The target was an oxidoreductase from Actinomycetes, or possibly one domain of it. Its binding site combined helices, strands and loops, with charged side chains lying among aromatic and aliphatic ones.

Target sequence: MGLFDALRRRKGKGAPKRGKPGTLRGVSPADLDHLDRWAATHRGVEAYVEPRTTVTDTTVVLVAHDGEWTRRRIGSLETAQKFGRKRSIPVYEVAKTGYPKRMRQYTERQRLLRKKAQRERDTKPD

The starting binder was a nanobody: QLQLVESGGGLVQPGGSLRLSCEASGFTSDYGRMAWYRQAPGKQRELVAFIYFLDDTEYADSVKGRFTISRDNAKNTVYLQMNSLRPEDTAIYYCAKIALSAKSGAIEYWGKGTPVTVSS

Here is the predicted structure of the unmutated complex.
Amino acid sequence: MGLFDALRRRKGKGAPKRGKPGTLRGVSPADLDHLDRWAATHRGVEAYVEPRTTVTDTTVVLVAHDGEWTRRRIGSLETAQKFGRKRSIPVYEVAKTGYPKRMRQYTERQRLLRKKAQRERDTKPD
Amino acid sequence: QLQLVESGGGLVQPGGSLRLSCEASGFTSDYGRMAWYRQAPGKQRELVAFIYFLDDTEYADSVKGRFTISRDNAKNTVYLQMNSLRPEDTAIYYCAKIALSAKSGAIEYWGKGTPVTVSS
Repeated sequence: MGLFDALRRRKGKGAPKRGKPGTLRGVSPADLDHLDRWAATHRGVEAYVEPRTTVTDTTVVLVAHDGEWTRRRIGSLETAQKFGRKRSIPVYEVAKTGYPKRMRQYTERQRLLRKKAQRERDTKPD
Repeated sequence: QLQLVESGGGLVQPGGSLRLSCEASGFTSDYGRMAWYRQAPGKQRELVAFIYFLDDTEYADSVKGRFTISRDNAKNTVYLQMNSLRPEDTAIYYCAKIALSAKSGAIEYWGKGTPVTVSS
């Protein structure tokens, strides 16, 4: 989803019919639904927008208080800002703020927990 | 100053596998969004696989299910595992760092490229 969907659209592949008339262009209802549910089920959520470039679409990363995160296409910074205002979620631009430290810390904790669990399975003292 | 150095290319028969590596040196701490591109003779360079900060991934349809991008942060290395290779995968493969800022364009740094030939 995301970057390659934009590239695929150039080829005119069948069934790229997308949002309903009157929905925000370039924004998938499924992506918005996911973001909405995720925000509703996590605490301390902040939004970080990754900018569109000539090869990447605008994406938003929602980051919870403990660093857990989810990423979806959002279409534009403006749409991300509307999403955040509607839910009282602060919205930041990654190009200005960087990523929050807790994301890397969360990911590192998960990596270490998997590694510890693998070692415990591999070592069975009598 | 960041440098990207690819390795692991070569000659392989159809159906075979290769693992490409891209080692970043001079990396400060922001190796954000990374990608593999390829360019076949006479064709435009095309995006093959993309890895976001914290390792979400995306793939071109032509390689989905066959190629896997991954990253080892301890080694500052991005990989492309290529399975079930086909002659149409023949190309020079480039590692790239994608800019965080829209003002700096799409690609901040390119690697030198590593050639892959899939032939009987």

All structures and binding effects described here were predicted by computation, and none was measured. Residues are numbered sequentially along each chain, not by an antibody scheme. Each design was made from, and compared with, the best one so far, called the baseline.

The first design, F50M+D56Q, altered the binder's CDR2. Phe50 had rested against the target's Leu3 and Thr56, while Asp56 had lain against the target's Trp69 and formed a salt bridge with its Arg71. Computed binding went down sharply. The variant could not be placed reliably on the target, leaving its contacts unknown. Loss of the ring, the charge or both may have been responsible.

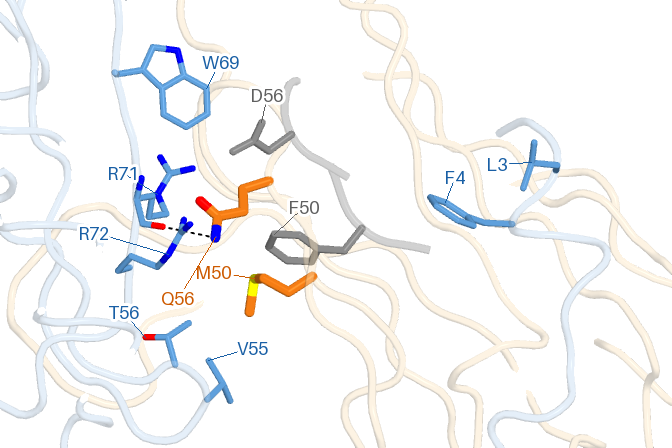
F50M+D56Q is shown near target Leu3, Thr56, Trp69 and Arg71, with old side chains in gray, new ones in orange and target residues in blue. Dashes in these pictures mark polar contacts in a single prediction; a bond that most other predictions lack is treated as absent in the text.

L54F+E58M also lay in CDR2. Leu54 had touched the target's Trp69, Met103 and Thr107, and Glu58 had hydrogen-bonded to the target backbone at Leu3 and Phe4. The pair was predicted to be strongly deleterious, and no dependable complex emerged. Phenylalanine may have been too bulky for the leucine's place, and methionine could not make the same hydrogen bonds, but neither change was tested alone.

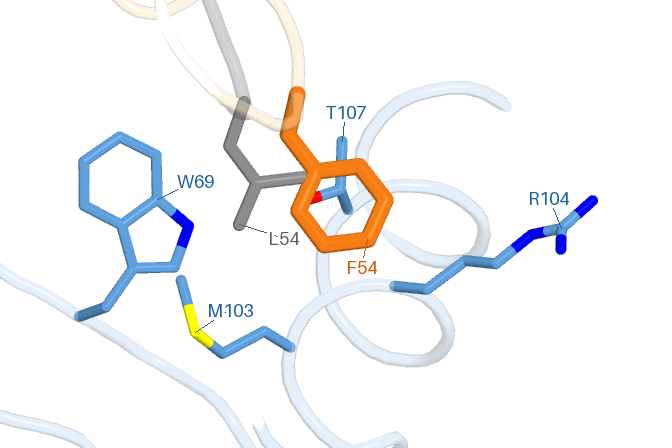
L54F is shown with target Trp69, Met103, Arg104 and Thr107.

D56E+K103R lengthened the acid paired with target Arg71 and replaced a CDR3 lysine that had no lasting target contact. These changes were expected to reduce affinity. The binding orientation became uncertain even though both charges were preserved. Perhaps the salt bridge depended on aspartate's shorter reach, although the new arginine could also have contributed.

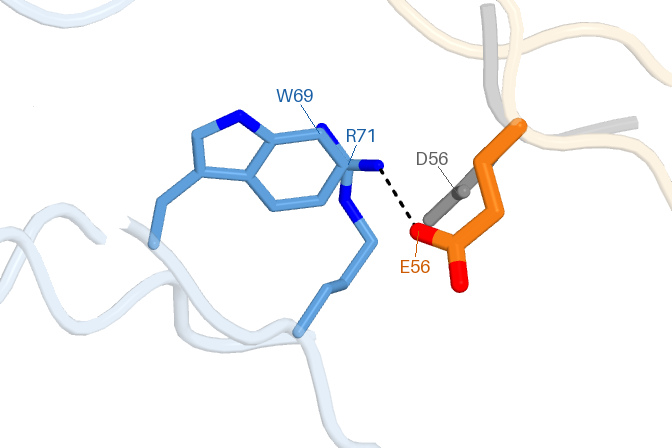
D56E is shown beside target Trp69 and Arg71.

In CDR1, R33Y replaced an arginine that had hydrogen-bonded to the backbone of target Pro51. The predicted effect was positive, and this design became the baseline. Tyr33 lay against target Glu50, and CDR3 gained contacts as well: Ile98 met target Val55, Leu100 met target Pro51, and Ala102 formed a backbone hydrogen bond with target Ala95. A rigid ring in place of a flexible chain may have helped the neighboring loop settle onto the surface.

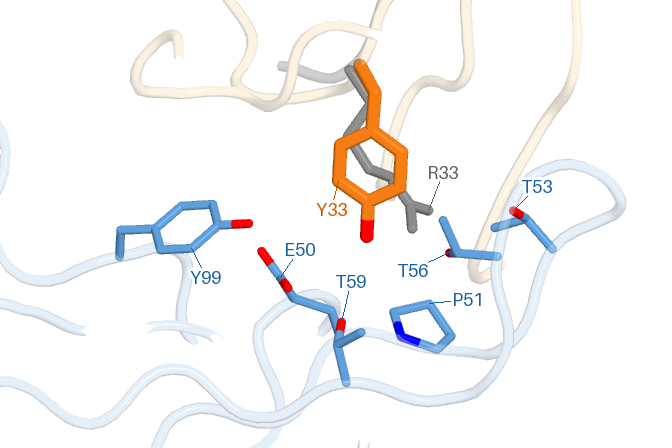
R33Y is shown among target Glu50, Pro51, Thr53 and Thr56.

D56N exchanged the CDR2 aspartate, which contacted target Trp69 and Arg71, for an amide of nearly the same shape. It was predicted to weaken binding. Asn56 still touched Trp69, but the salt bridge was gone and the binder shifted. Its Tyr33 gained hydrogen bonds to target Glu50 and Arg71, and its Phe53 traded target Arg104 for Val61. Because side-chain size hardly differed, the result suggested that the negative charge mattered.

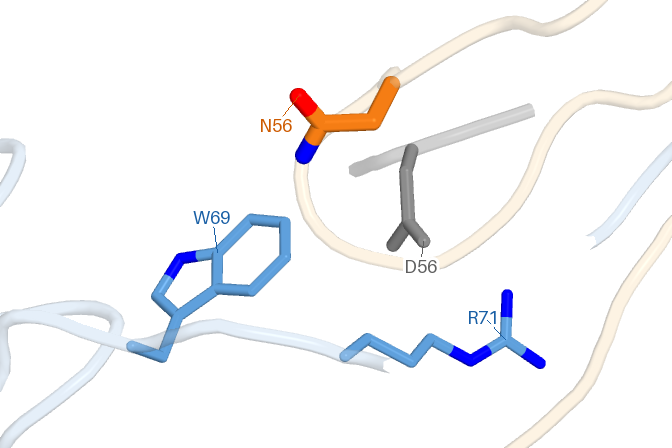
D56N is shown with target Trp69 and Arg71.

Y33D+D56R put an acid where the binder's tyrosine had met target Glu50, and a base where its aspartate had paired with target Arg71. The predicted effect was strongly negative. No reliable arrangement of the two proteins was found. Each change would bring like charges together, so repulsion at either position was a plausible cause.

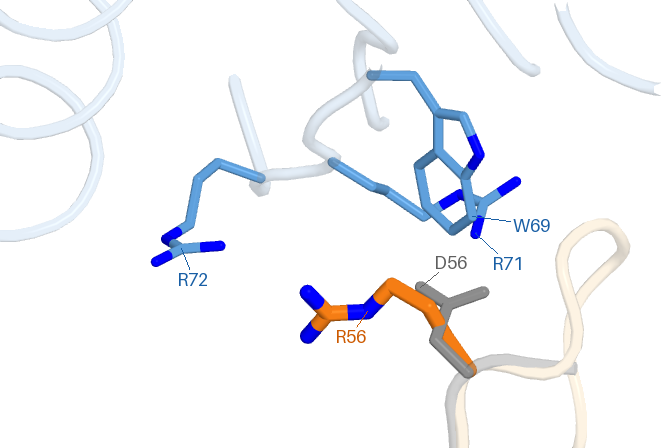
D56R is shown near target Trp69, Arg71 and Arg72, with the variant laid onto the earlier design's pose.

Y52Q replaced a CDR2 tyrosine that had leaned on target Arg71. Computed binding went down, and the binder's placement became doubtful. Aromatic rings associate well with the flat, charged end of arginine, and glutamine probably offered a poorer surface for it.

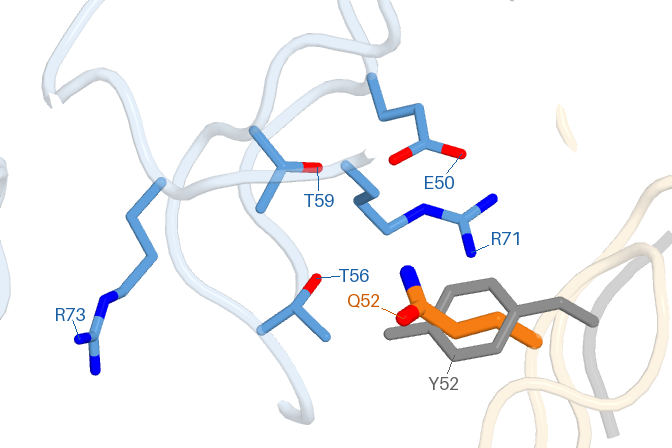
Y52Q is shown with target Glu50, Thr56, Arg71 and Arg73.

L100F+E108D altered CDR3. Leu100 had touched the target's Pro51 and Val94, while Glu108 had lain against target Thr54 and hydrogen-bonded to both its side chain and its backbone. This design was expected to enhance affinity greatly, and both changes joined R33Y in the baseline. Phe100 kept the leucine's partners and also reached target Glu50, Ala95 and Tyr99, whereas Asp108 retained only the side-chain hydrogen bond to Thr54. Elsewhere in the binder, Tyr33 gained a hydrogen bond to target Glu50 and contact with Thr53, while Ala102 lost target Ala95 and Lys96. Fuller coverage of a largely nonpolar patch by the ring seemed the likeliest explanation, but the two changes were never separated.

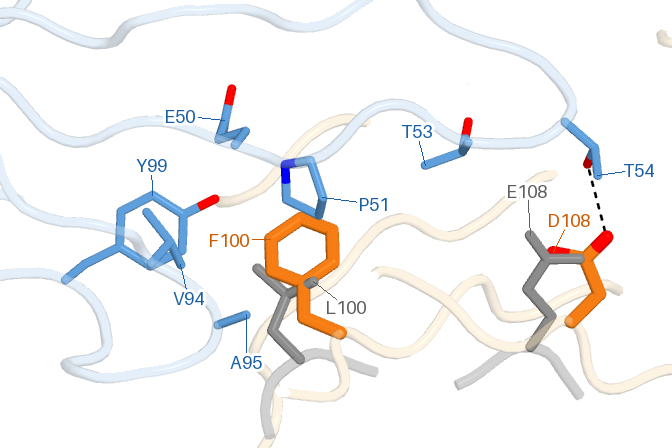
L100F+E108D is shown with target Glu50, Pro51, Thr54, Val94, Ala95 and Tyr99.

Y31F+Y33V changed two CDR1 tyrosines. Tyr31 had rested on target Gly98 and Tyr99, and Tyr33 had hydrogen-bonded to target Glu50 while touching Thr53 and Thr56. Together the changes were predicted to be deleterious. Phe31 kept the same partners, but Val33 reached only target Val55. The binder also gained a contact from Leu47 to target Leu24 and a backbone hydrogen bond from Phe53 to target Arg71. The lost interactions pointed to position 33, without clearing the change at 31.

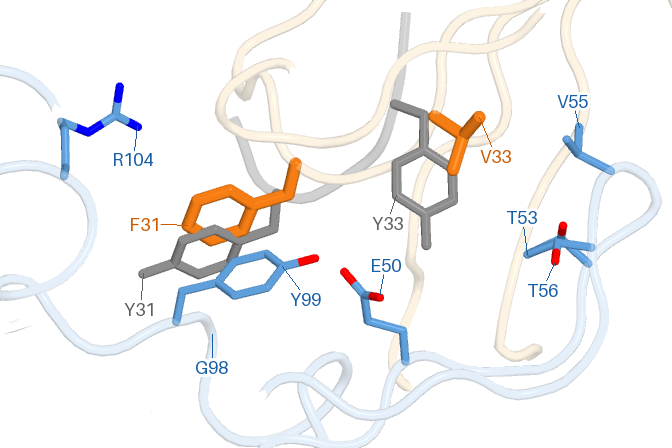
Y31F+Y33V is shown with target Glu50, Thr53, Val55, Gly98 and Tyr99.

In CDR3, I98L+F100Y moved the branch of a side chain touching target Thr53 and Val55, and added a hydroxyl to the ring lying among target Glu50, Pro51, Val94, Ala95 and Tyr99. The design was predicted to weaken binding greatly, and it yielded no trustworthy complex. The hydroxyl may have lacked room or a polar partner, or leucine may have fitted the target loop poorly.

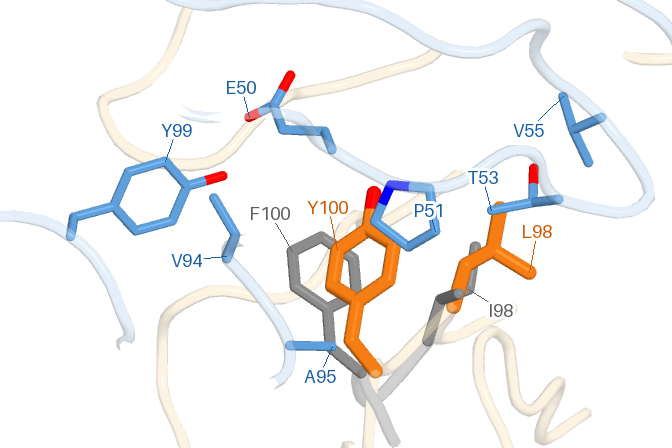
I98L+F100Y is shown with target Pro51, Thr53, Val55, Val94 and Tyr99.

Y33N placed a small amide where the CDR1 ring had contacted target Glu50, Thr53 and Thr56. The change was expected to reduce affinity. Asn33 only grazed target Glu50 and Tyr99, and the binder moved. Its Leu47 met target Leu24 and its Ala102 regained the backbone bond to target Ala95, while its Ala106 left target Thr53. Polarity alone apparently could not replace tyrosine's reach and broad surface.

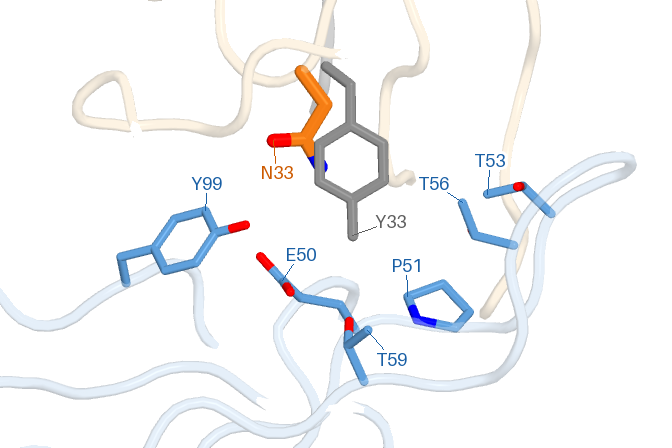
Y33N is shown among target Glu50, Thr53, Thr56 and Tyr99.

D55H changed a CDR2 aspartate that had made no consistent contact with the target. The predicted effect was negative. His55 merely brushed target Thr107, and the contacts did not explain the result.

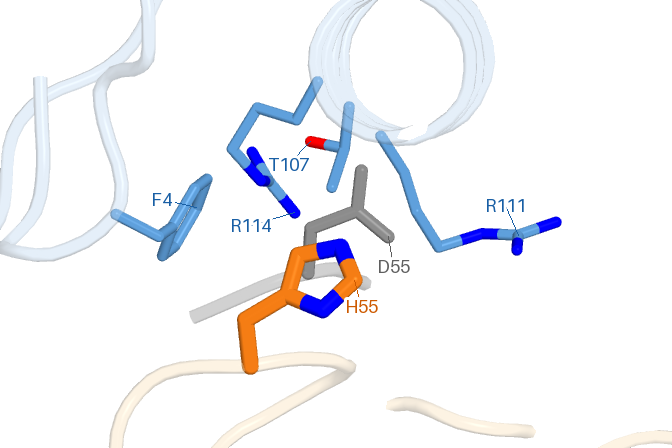
D55H is shown near target Thr107, Arg111 and Arg114.

E58Y replaced the CDR2 glutamate that, in this baseline, touched target Gly2 and hydrogen-bonded to the backbone of Leu3. Computed binding went down. The binder shifted, and Tyr58 lay against target Leu24 instead. As with methionine earlier, a more hydrophobic side chain may have been a poor substitute for the carboxylate's polar interactions.

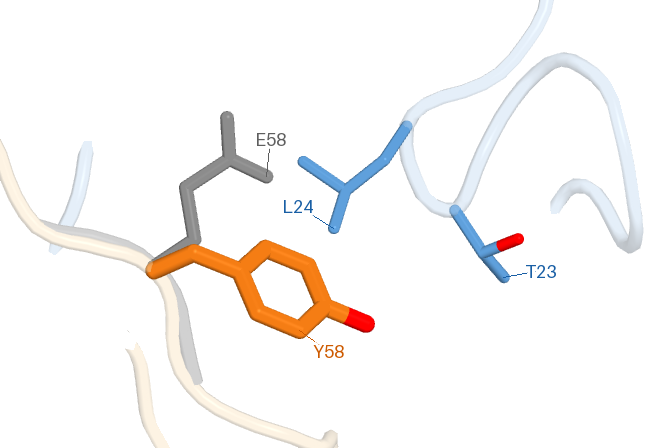
E58Y is shown near target Thr23 and Leu24, with the old binder laid onto the new pose.

Y52E put an acid in place of the CDR2 ring that lay against target Arg71. It was predicted to be strongly deleterious, and the complex could not be modelled with confidence. Although glutamate can pair with arginine, this result and Y52Q both suggested that the aromatic surface was what counted. Another acid near the binder's Asp56 may have added a further penalty.

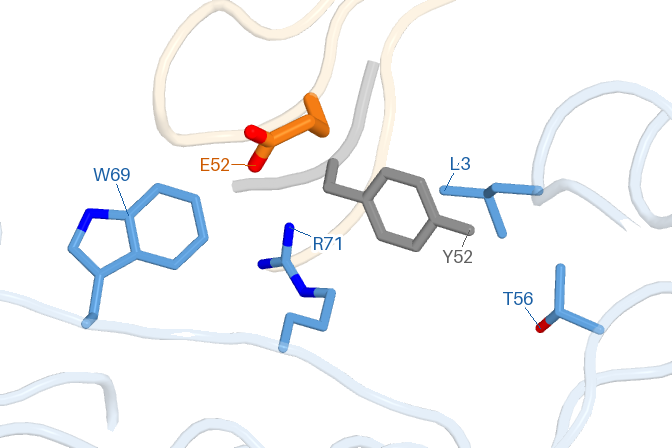
Y52E is shown with target Leu3, Thr56, Trp69 and Arg71.

Y59M replaced a CDR2 tyrosine in only glancing contact with target Phe4. The change was predicted to be essentially neutral and was not carried forward. Met59 touched Phe4 just as lightly, consistent with a position at the margin of the interface.

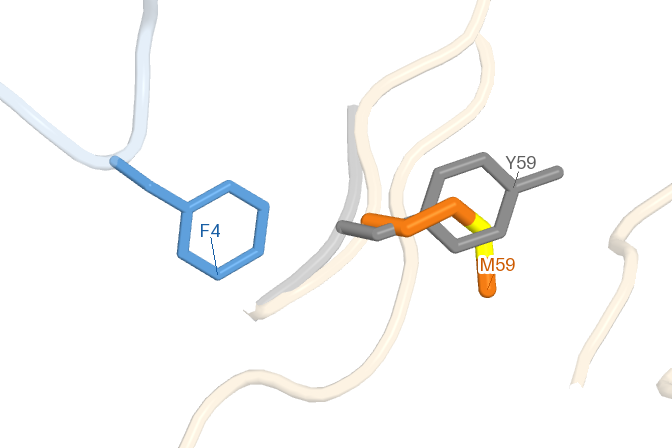
Y59M is shown beside target Phe4.

F53Y added a hydroxyl to the CDR2 ring that rested against target Tyr99 and Arg104. It was predicted to strengthen binding greatly and was kept. Tyr53 lay against target Tyr99 and Met103 and hydrogen-bonded to Arg104. It also made the backbone hydrogen bond to target Arg71 seen with phenylalanine in some earlier designs. The hydroxyl probably supplied a polar partner for Arg104 while the ring preserved its nonpolar contacts.

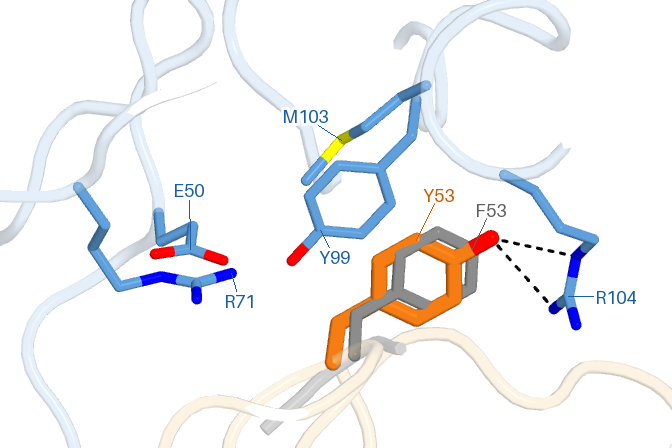
F53Y is shown with target Arg71, Tyr99, Met103 and Arg104.

The best design overall was therefore R33Y+F53Y+L100F+E108D. Its interface was modelled with confidence, and its computed binding was far stronger than that of the starting nanobody.

Final sequence: QLQLVESGGGLVQPGGSLRLSCEASGFTSDYGYMAWYRQAPGKQRELVAFIYYLDDTEYADSVKGRFTISRDNAKNTVYLQMNSLRPEDTAIYYCAKIAFSAKSGAIDYWGKGTPVTVSS

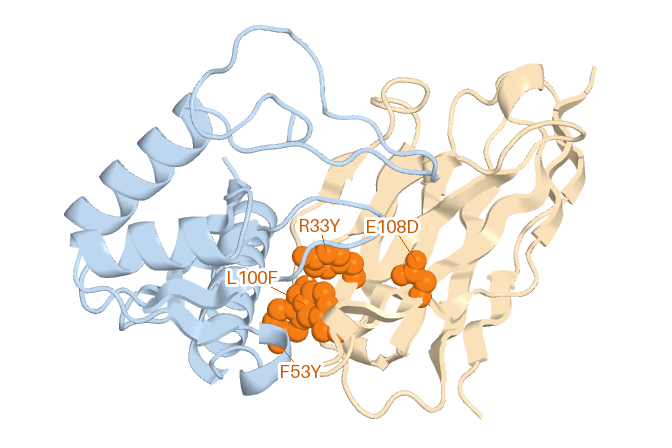
The whole final complex is shown with the target in pale blue, the binder in pale orange and the side chains of R33Y+F53Y+L100F+E108D as orange spheres.

Against this target, the predictions favored aromatic side chains matched to their surroundings. Tyrosine suited binder positions 33 and 53, where it could hydrogen-bond to target Glu50 and Thr59, and to target Arg104, respectively. It also suited position 52, against target Arg71. Phenylalanine at 100, introduced together with Asp108, covered the target patch around Pro51, Val94 and Tyr99. Acids were favored at binder positions 56 and 58, where aspartate paired with target Arg71 and glutamate, in the final complex, with target Arg73. The binder's Tyr31, Phe50, Leu54 and Ile98 supplied further packing, though none was changed alone, and its untested Asp30 formed a salt bridge with target Arg104.

The predictions disfavored replacing the rings at binder positions 33 and 52 with smaller or acidic side chains, and removing the acids at 55, 56 or 58. Even conservative changes, such as glutamate at 56, leucine at 98 or tyrosine at 100, called for caution, since each belonged to a pair that lowered computed binding.